# Side-chain substitutions in a nanobody against an XRE-family regulator

The target was a transcriptional regulator of the XRE family from Desulfatibacillum.

Target sequence: MKKTDPICPGCGASMPLCTKEATIQFRGREITVEVACHVCPDCGLEAGTPEQACTIQAAIAEAYRFQEGMMTGREITETRWSKGLSQEELAEKTGFPLREIQCWEAGAIQSREQDDLLRQILTDESSI

Starting nanobody (VHH): EVQLVESGGGLVQAGGSLRLSCVASGITLSGKPMAWYRQPPGNERDWVATIYRNSIAYADSVKGRFTVSRDNAKNTLYLQMNSLEPEDTATYYCWDTTSRIWGQGTLVTVSS

Co-folded model of the target and the binder:
């Protein structure tokens, strides 16, 4: 038994963490993501925590951005780090509000126009 | 010394239009990210738009109504504001992302 595994209310079995593939409709696209949830080995009941739900939402946003050719939150973070920039410094250099940068890295989806600007500014050495 | 001077603000009726200018001296605007912000009375500054080279992004609240443009020969950034609403009442600022300076602002008041 893992230390925080929930107990199935119908079966009494420990519900280990599993990962599975889910395909969902998001903004008119079919998005496939890996999801983590606890699954009862006896009856197949699935349970998730609020933390797991937030993780799924972030994964959907990442997969959507990747599929649409936009910078993912991870790409924004890693590209910023490679330039030696804090989030505050990136906000100053782009003119975008700090909270927007923070939200995009955390799973909010930027518009295509914002993405175009962000990508151009981050890849242009003269602007940084 | 780098200086940004906004102008073109004034009183306008709802549904009207205004064109704001931001004239820069001491720096060249072309090839640099520039932004427009606005500060409604008693509130914090809100982002309006960012322009870099040929790419422009707008805040959702102004998309379709506001247009940013640049005249490199005059070293001037413009904000064309159409279909103005009372909620657009604010002091408008341009922001130079490279030198990290604000202009002094130009007040826009939209009456109903």
């Amino acid at each position: 038994m893992k230390k925080t595994d929930p107990i199935c209310p119908g079966c009494g079995a420990s519900m280990p963490l599993c990962t599975k593939e889910a395909t969902i409709q998001f903004r008119g696209r079919e998005i496939t993501v890996e999801v983590a949830c606890h699954v009862c080995p006896d009856c197949g009941l699935e349970a998730g925590t609020p933390e797991q739900a937030c993780t799924i939402q972030a994964a959907i946003a990442e997969a959507y951005r990747f599929q649409e050719g936009m910078m993912t939150g991870r790409e924004i973070t890693e590209t910023r780090w490679s330039k030696g920039l804090s989030q505050e410094e990136l906000a100053e250099k782009t003119g975008f509000p700090l909270r927007e940068i923070q939200c995009w890295e955390a799973g909010a989806i930027q518009s295509r126009e914002q993405d175009d600007l962000l990508r151009q500014i981050l890849t242009d050495e003269s602007s940084i | 010394e780098v200086q940004l001077v906004e102008s073109g603000g004034g009183l306008v009726q709802a549904g009207g239009s205004l064109r704001l200018s931001c004239v820069a001296s001491g720096i060249t605007l072309s090839g640099k990210p520039m932004a427009w912000y606005r500060q409604p009375p008693g509130n914090e500054r809100d982002w309006v738009a960012t322009i870099y080279r040929n790419s422009i992004a707008y805040a959702d609240s102004v998309k379709g109504r506001f247009t940013v443009s640049r005249d490199n020969a005059k070293n001037t950034l413009y904000l064309q504001m159409n279909s103005l609403e009372p909620e657009d009442t604010a002091t408008y600022y341009c922001w130079d992302t490279t030198s990290r300076i604000w202009g002094q602002g130009t007040l826009v008041t939209v009456s109903s």

Numbering is sequential along each chain and follows no antibody scheme. The site comprised a helix end at Glu92 to Thr94, the loop Gly95 to Pro97, and a helical face running from Glu113 to Asp124. The binder set CDR2 along that face, framework residues Tyr37 and Trp47 against the loop, and CDR3 by the helix end.

Every structure and binding outcome here was computed, and nothing was measured. Each trial was built on and compared with the baseline, the best design up to that point.

## Trial 1: A57V+T97L

Relative to the starting design, A57V+T97L lowered the predicted affinity. Binder Ala57 had rested against target Glu113 and Gln114, and binder Thr97 against target Glu92 and Lys93. The variant could not be placed reliably. Either larger side chain may have caused crowding.

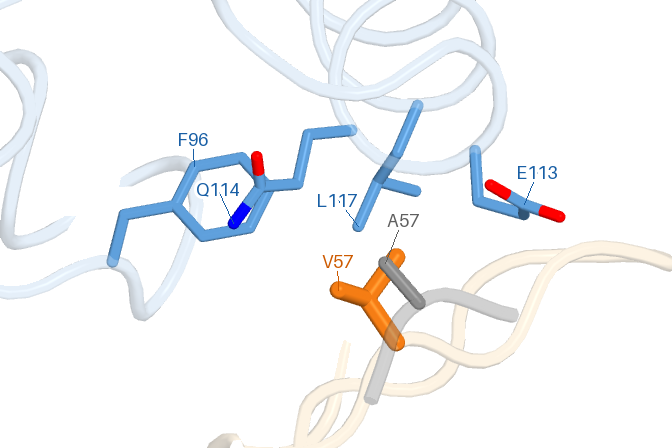
A57V near target Phe96, Glu113 and Gln114, with the old side chain gray, the new one orange and target residues blue. These views use one predicted model apiece and draw its polar contacts as dashes; the text counts only contacts that most of the models share.

## Trial 2: I56V+Y58H

Judged against the baseline, I56V+Y58H had a firmer predicted hold, and both substitutions were kept. In CDR2, Tyr58 had made no consistent contact, whereas His58 hydrogen-bonded to target Glu113 through both backbone and side chain. Position 56 only grazed target Glu113 and Leu117, before and after. Histidine's donor suits a carboxylate and offers a plausible explanation, although neither substitution was tested alone.

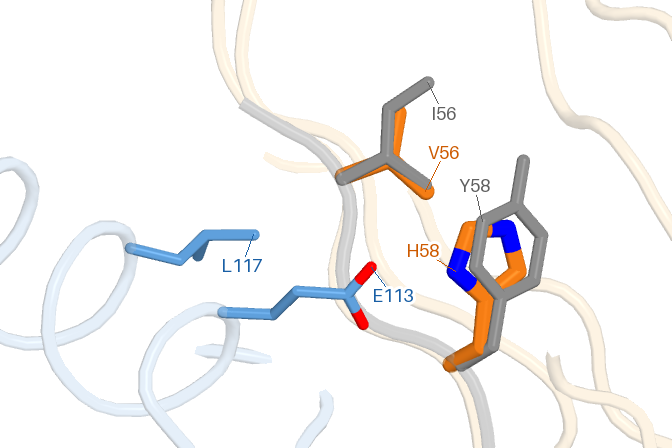
I56V+Y58H beside target Glu113 and Leu117.

## Trial 3: T50L+T97H

The prediction classed T50L+T97H as strongly affinity-reducing. Binder Thr50 had touched target Leu117, while binder Thr97 lay against target Lys93 and hydrogen-bonded to its backbone. No dependable binding mode remained. Both substitutions traded a small hydroxyl-bearing side chain for more bulk, which may not have fitted.

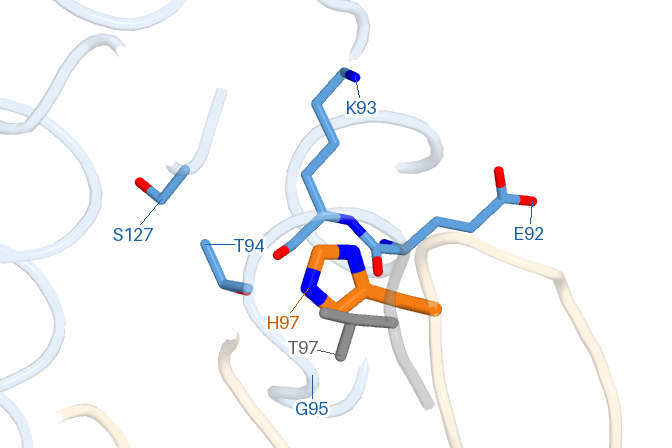
T97H beside target Glu92, Lys93 and Thr94.

## Trial 4: Y52M

In models of the complex, Y52M bound far less favorably than the baseline. Tyr52 of CDR2 had spread across target Leu117, Gln120, Ile121, Asp124 and Ser127, hydrogen-bonding to Asp124. With methionine the binder's placement became uncertain, probably because a flexible thioether supplies neither the flat ring nor the hydroxyl.

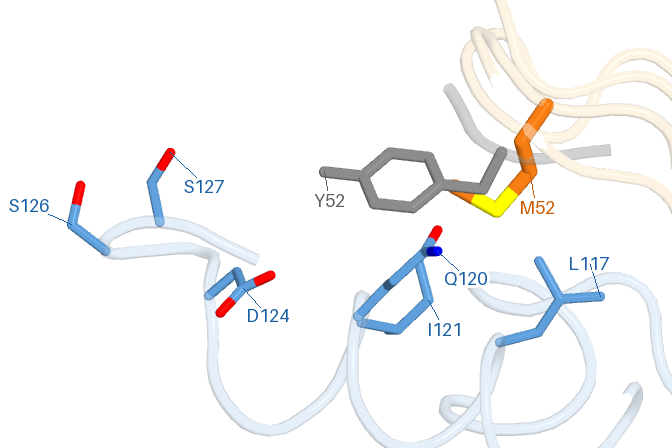
Y52M among target Leu117, Gln120, Ile121 and Asp124.

## Trial 5: S55L

On evaluation, S55L was predicted to bind more strongly, and it joined the baseline. Ser55 of CDR2 had hydrogen-bonded to target Gln120; leucine instead lay across target Asp116, Leu117 and Gln120. Binder Arg53 also gained contact with Gln120, while binder Thr97 lost its bond to the target backbone. Burying nonpolar surface on the helix apparently outweighed the lost hydrogen bonding.

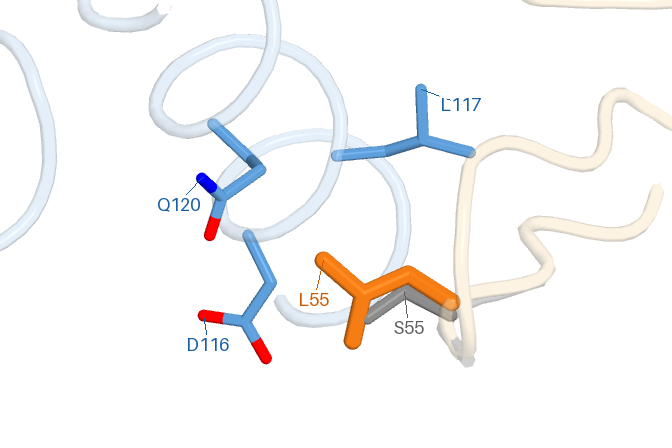
S55L beside target Asp116, Leu117 and Gln120.

## Trial 6: I51L+Y52W

Modelled with the target, I51L+Y52W seemed a much weaker binder. Trp52 retained most of the tyrosine's footprint but lost the hydrogen bond to target Asp124 and contact with Ser127. Binder position 51 no longer brushed target Leu117, and binder Arg53 left target Gln120. The missing hydroxyl is a likely cause, though Leu51 may have contributed.

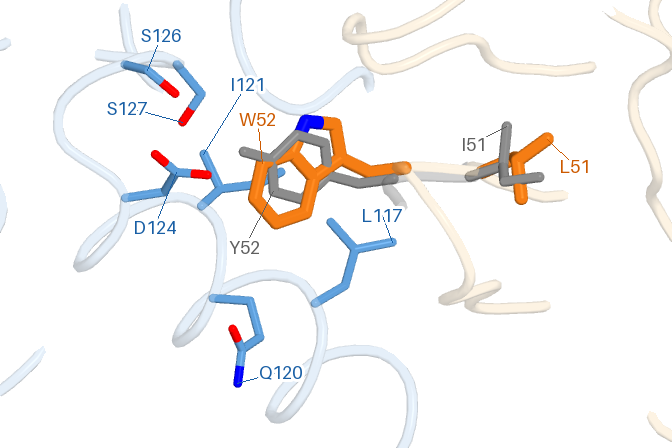
I51L+Y52W with target Leu117, Ile121 and Asp124.

## Trial 7: P33I

P33I neither raised nor lowered the predicted affinity appreciably, so proline stayed. Pro33 of CDR1 touched target Ile121, and isoleucine reached Thr94 as well. Binder Trp47 and Thr50 gained hydrogen bonds to the target backbone, but Trp47 lost target Gln114 and binder Tyr52 lost target Leu117. The gains and losses may have cancelled.

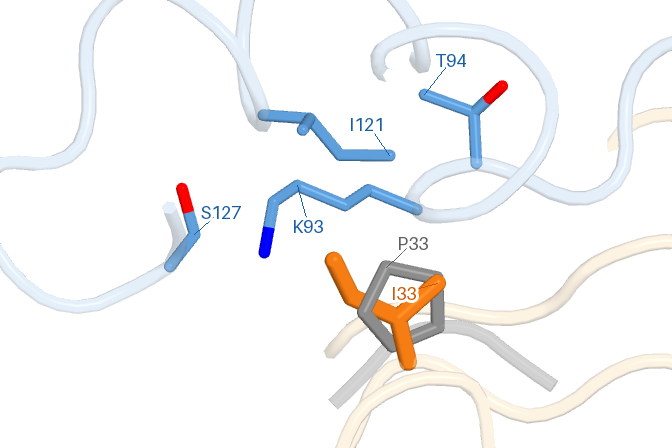
P33I near target Thr94 and Ile121.

## Trial 8: A57H+R100Q

Against the baseline, the computed hold of A57H+R100Q was far looser. Binder Ala57 had nestled among target Phe96, Glu113 and Gln114, and Arg100 of CDR3 had formed a salt bridge with target Glu92. No convincing complex emerged. An imidazole may have overfilled a space suited to a methyl, but this trial could not separate that from the lost charge.

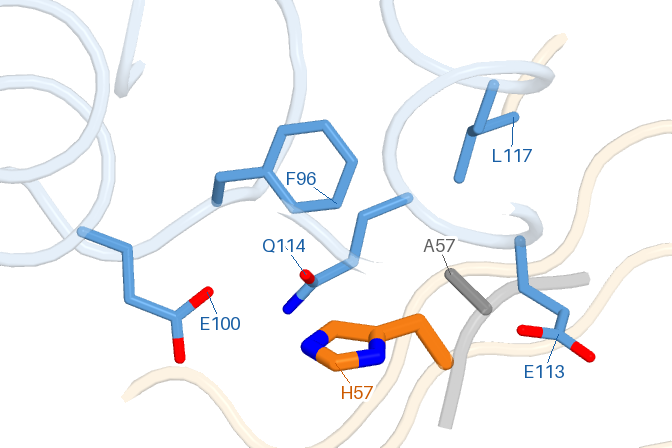
A57H among target Phe96, Glu113 and Gln114.

## Trial 9: Y52L+V56K

Y52L+V56K was classed as sharply reducing predicted affinity. Binder Leu52 still met target Leu117, Gln120 and Ile121 but no longer reached Asp124 or Ser127. Binder Lys56 only skimmed target Glu113 and Leu117, forming no salt bridge. A new bond from binder Thr50 to the target backbone evidently did not compensate, and suspicion again fell on the missing tyrosine.

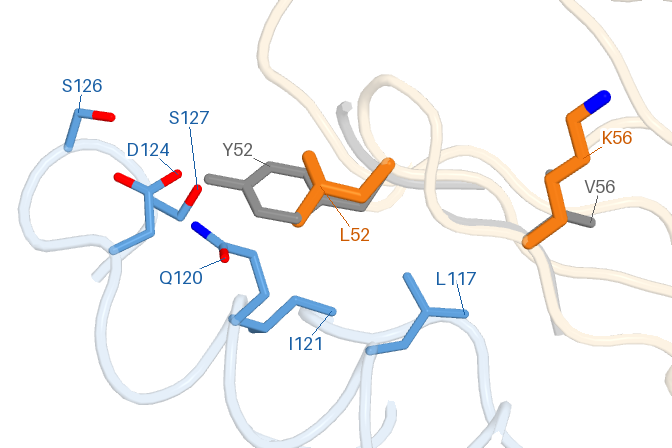
Y52L+V56K with target Leu117, Gln120 and Asp124.

## Trial 10: R53H+A57N

In the modelled complex, R53H+A57N bound much less favorably, with no settled orientation. Binder Arg53 had touched target Gln120 and formed a salt bridge with Asp124, a role ill suited to a shorter, mostly neutral histidine. Asparagine may also have crowded the space binder Ala57 occupied beside target Phe96.

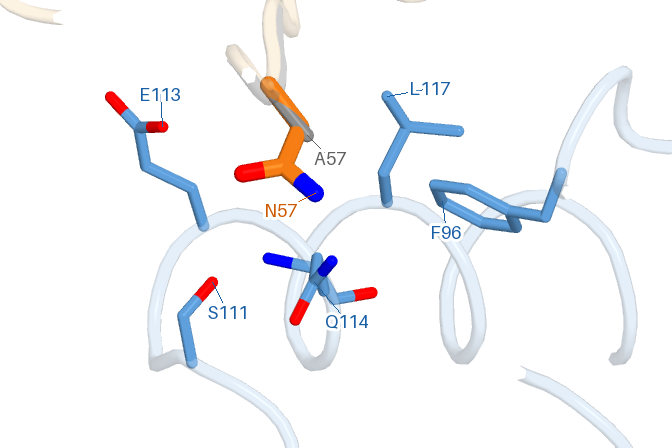
A57N, with the variant laid onto the earlier design's pose, near target Phe96, Glu113 and Gln114.

## Trial 11: P33R

Once evaluated, P33R was expected to bind far more weakly. Proline's contact with target Ile121 gave way to an unreliable placement of the whole binder. Since isoleucine had been tolerated, arginine's length or charge beside this nonpolar residue was a likelier problem than losing the proline ring.

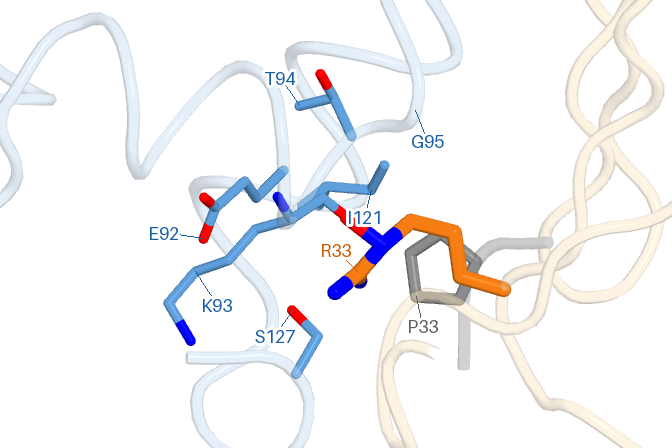
P33R near target Lys93, Thr94 and Ile121.

## Trial 12: T50V+Y52W

Modelled in complex, T50V+Y52W appeared a weaker binder. Val50 kept target Leu117 and added Gly95 and Phe96, while binder Asp46 gained a salt bridge with target Arg99. Binder Trp52 covered the same residues as tyrosine but again lacked the hydrogen bond to target Asp124, and binder Arg53 and Leu55 lost some packing. The added contacts apparently could not offset those losses.

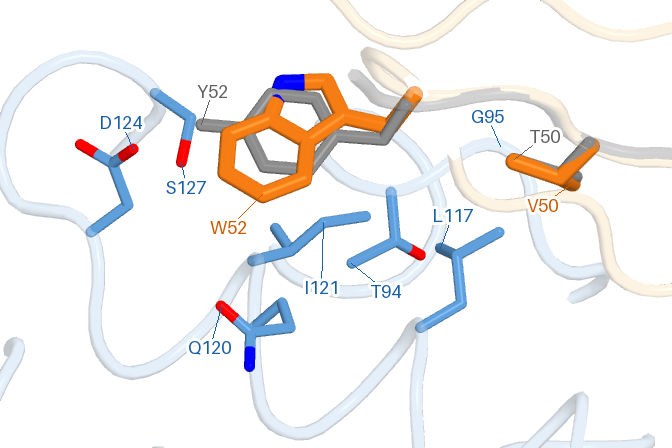
T50V+Y52W with target Gly95, Leu117 and Asp124.

## Trial 13: R100H

Relative to the baseline, R100H left predicted affinity about the same and was not adopted. Binder His100 still leaned on target Glu92, but without arginine's salt bridge. That ion pair seemingly contributed little, as is common when water competes for the charges.

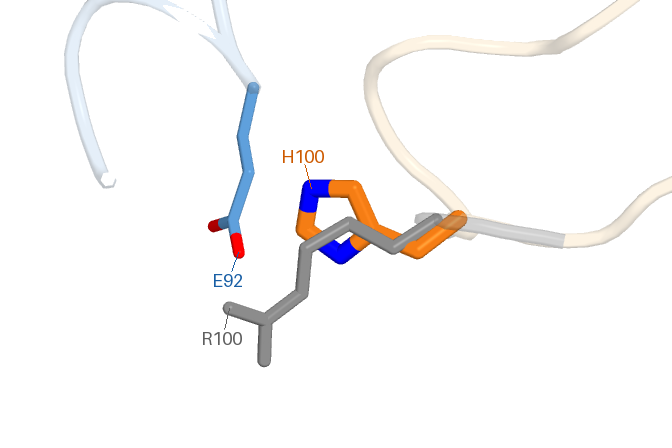
R100H beside target Glu92.

## Trial 14: P33F+W95R

The predicted grip of P33F+W95R was much looser than the baseline's. Binder Phe33 contacted target Thr94 and Ile121, while binder Tyr52 lost its packing against target Ile121 and Asp124, suggesting that the rings competed for room. In CDR3, Arg95 lost the contact Trp95 had made with target Glu92. Either change could have been responsible.

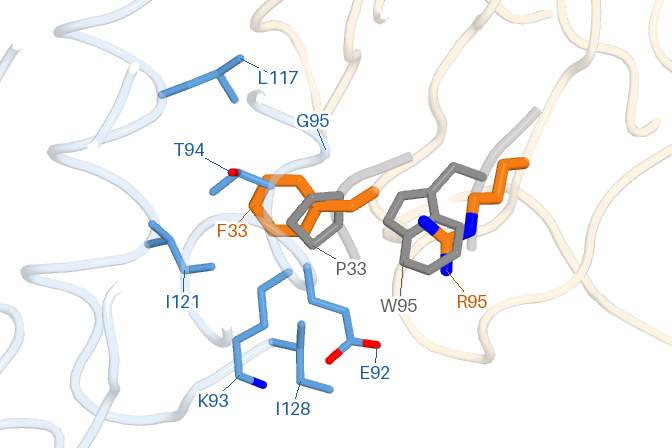
P33F+W95R with target Glu92, Thr94 and Ile121.

## Trial 15: T50L+R100Y

By prediction, T50L+R100Y was strongly affinity-reducing. Binder Thr50 had contacted target Leu117 and binder Arg100 had paired with target Glu92, but the variant found no trustworthy fit. Both Leu50 variants had now behaved this way, which hinted at limited room there, although each carried another substitution.

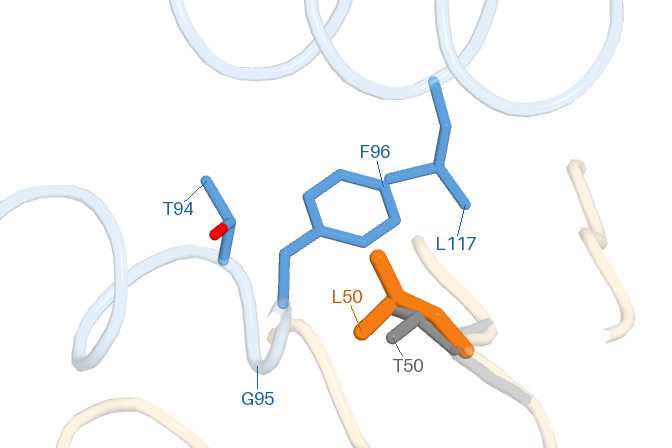
T50L, with the variant laid onto the earlier design's pose, near target Thr94, Phe96 and Leu117.

## Trial 16: T97Y

In the models, T97Y bound far less favorably. Binder Thr97 had sat against target Lys93, and tyrosine alone was enough to leave the complex poorly defined. A large ring probably could not be accommodated so near the helix end.

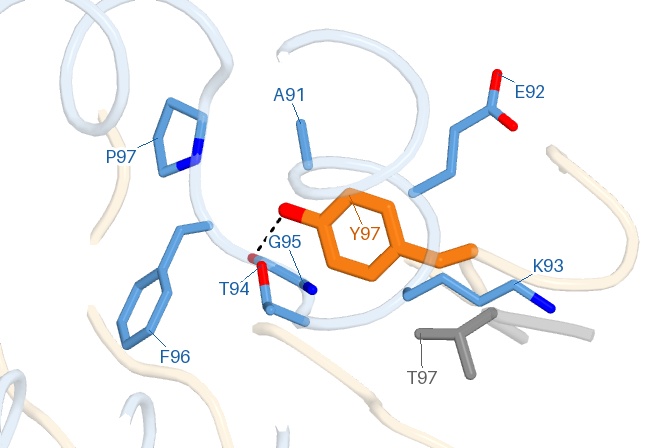
T97Y beside target Glu92, Lys93 and Gly95.

## Trial 17: R53K+R100N

On evaluation, R53K+R100N was predicted to bind more strongly and became the baseline. Binder Lys53 preserved the salt bridge with target Asp124 but gave up Gln120, and binder Asn100 made no persistent contact. Binder Thr50 and Thr97 gained hydrogen bonds to the backbones of target Thr94 and Glu92, respectively, as Thr97 left target Lys93. The binder may have seated better against the main chain, but neither substitution can be credited alone.

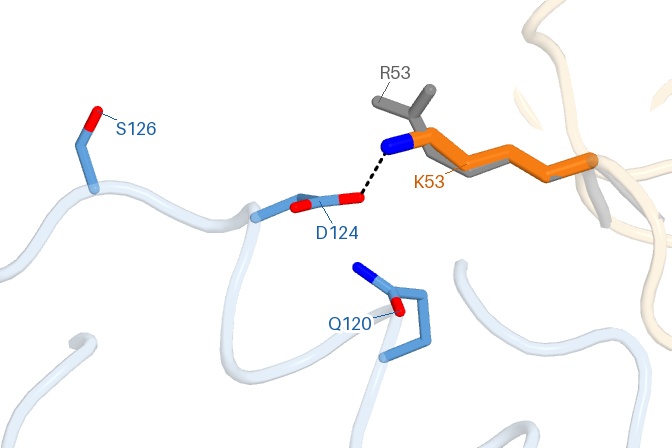
R53K near target Gln120 and Asp124.

## Trial 18: T97E

Modelled with the target, T97E looked a far weaker binder. Glu97 lay against target Lys93 and lost threonine's hydrogen bond to the backbone of target Glu92. A carboxylate cannot donate that bond and may also have been repelled by Glu92. Gains elsewhere, including a salt bridge from binder Lys63 to target Glu113, did not rescue it.

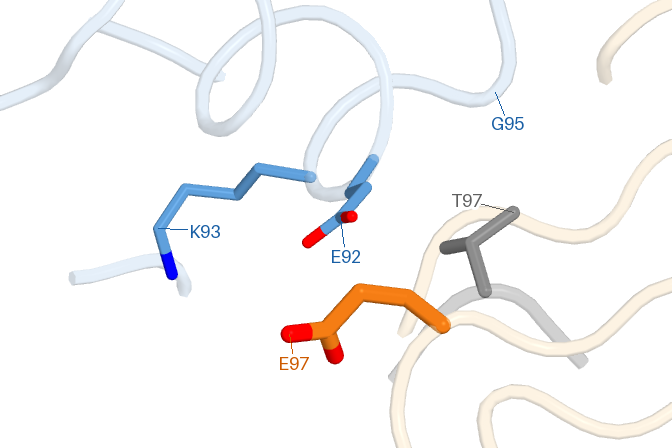
T97E beside target Glu92, Lys93 and Gly95.

## Trial 19: Y52D+L55Q

Y52D+L55Q greatly lowered the predicted affinity and left no credible docking arrangement. Binder Tyr52 had bonded to target Asp124, and binder Leu55 had covered target Asp116 and Gln120. Placing an acid near Asp124 while stripping nonpolar surface from CDR2 plausibly explains the result.

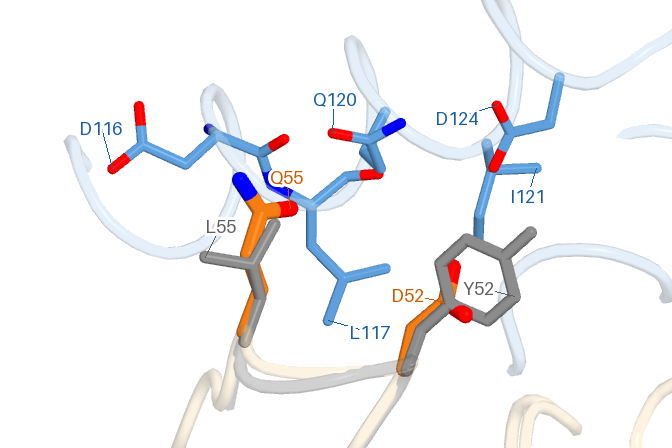
Y52D+L55Q, laid onto the earlier design's pose, with target Asp116, Gln120 and Asp124.

## The final design: R53K+S55L+I56V+Y58H+R100N

The best design came from trial 17. It was predicted to bind far better than the start, with a confidently modelled interface.

Final sequence: EVQLVESGGGLVQAGGSLRLSCVASGITLSGKPMAWYRQPPGNERDWVATIYKNLVAHADSVKGRFTVSRDNAKNTLYLQMNSLEPEDTATYYCWDTTSNIWGQGTLVTVSS

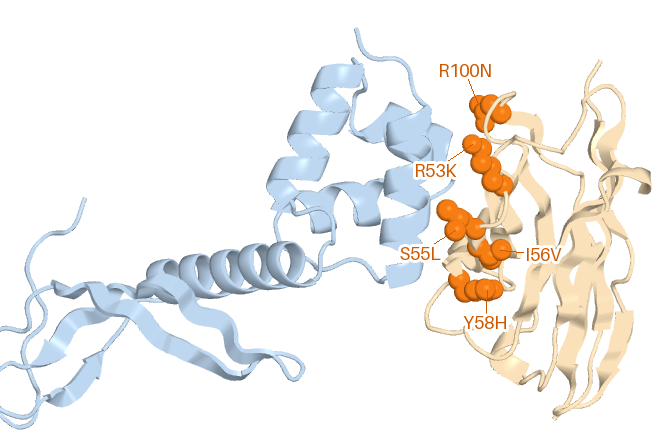
The whole final complex, with the target pale blue, the binder pale orange and side chains that differ from the start as orange spheres.

## What this target wants from a binder

The predictions favored an interface carried by CDR2. Tyr52 offered a ring for target Leu117 and Ile121 and a hydroxyl for Asp124, and every variant replacing it fared worse. Around it, the favored binder had a positive residue at 53 for target Asp124, leucine at 55 against the helix, and histidine at 58 bonding to target Glu113. Framework Tyr37 and Trp47 held the target loop but were never varied.

Elsewhere the predictions favored compact binder side chains: alanine at 57, and threonines at 50 and 97 that could bond to the target backbone. They argued against a large ring or an acid at 97 and against arginine at 33, where proline or isoleucine sufficed. Enlarging 50 or 57 also looked unfavorable, though only in paired substitutions. The salt bridge from binder position 100 appeared dispensable, and extra contacts did not by themselves improve predicted binding.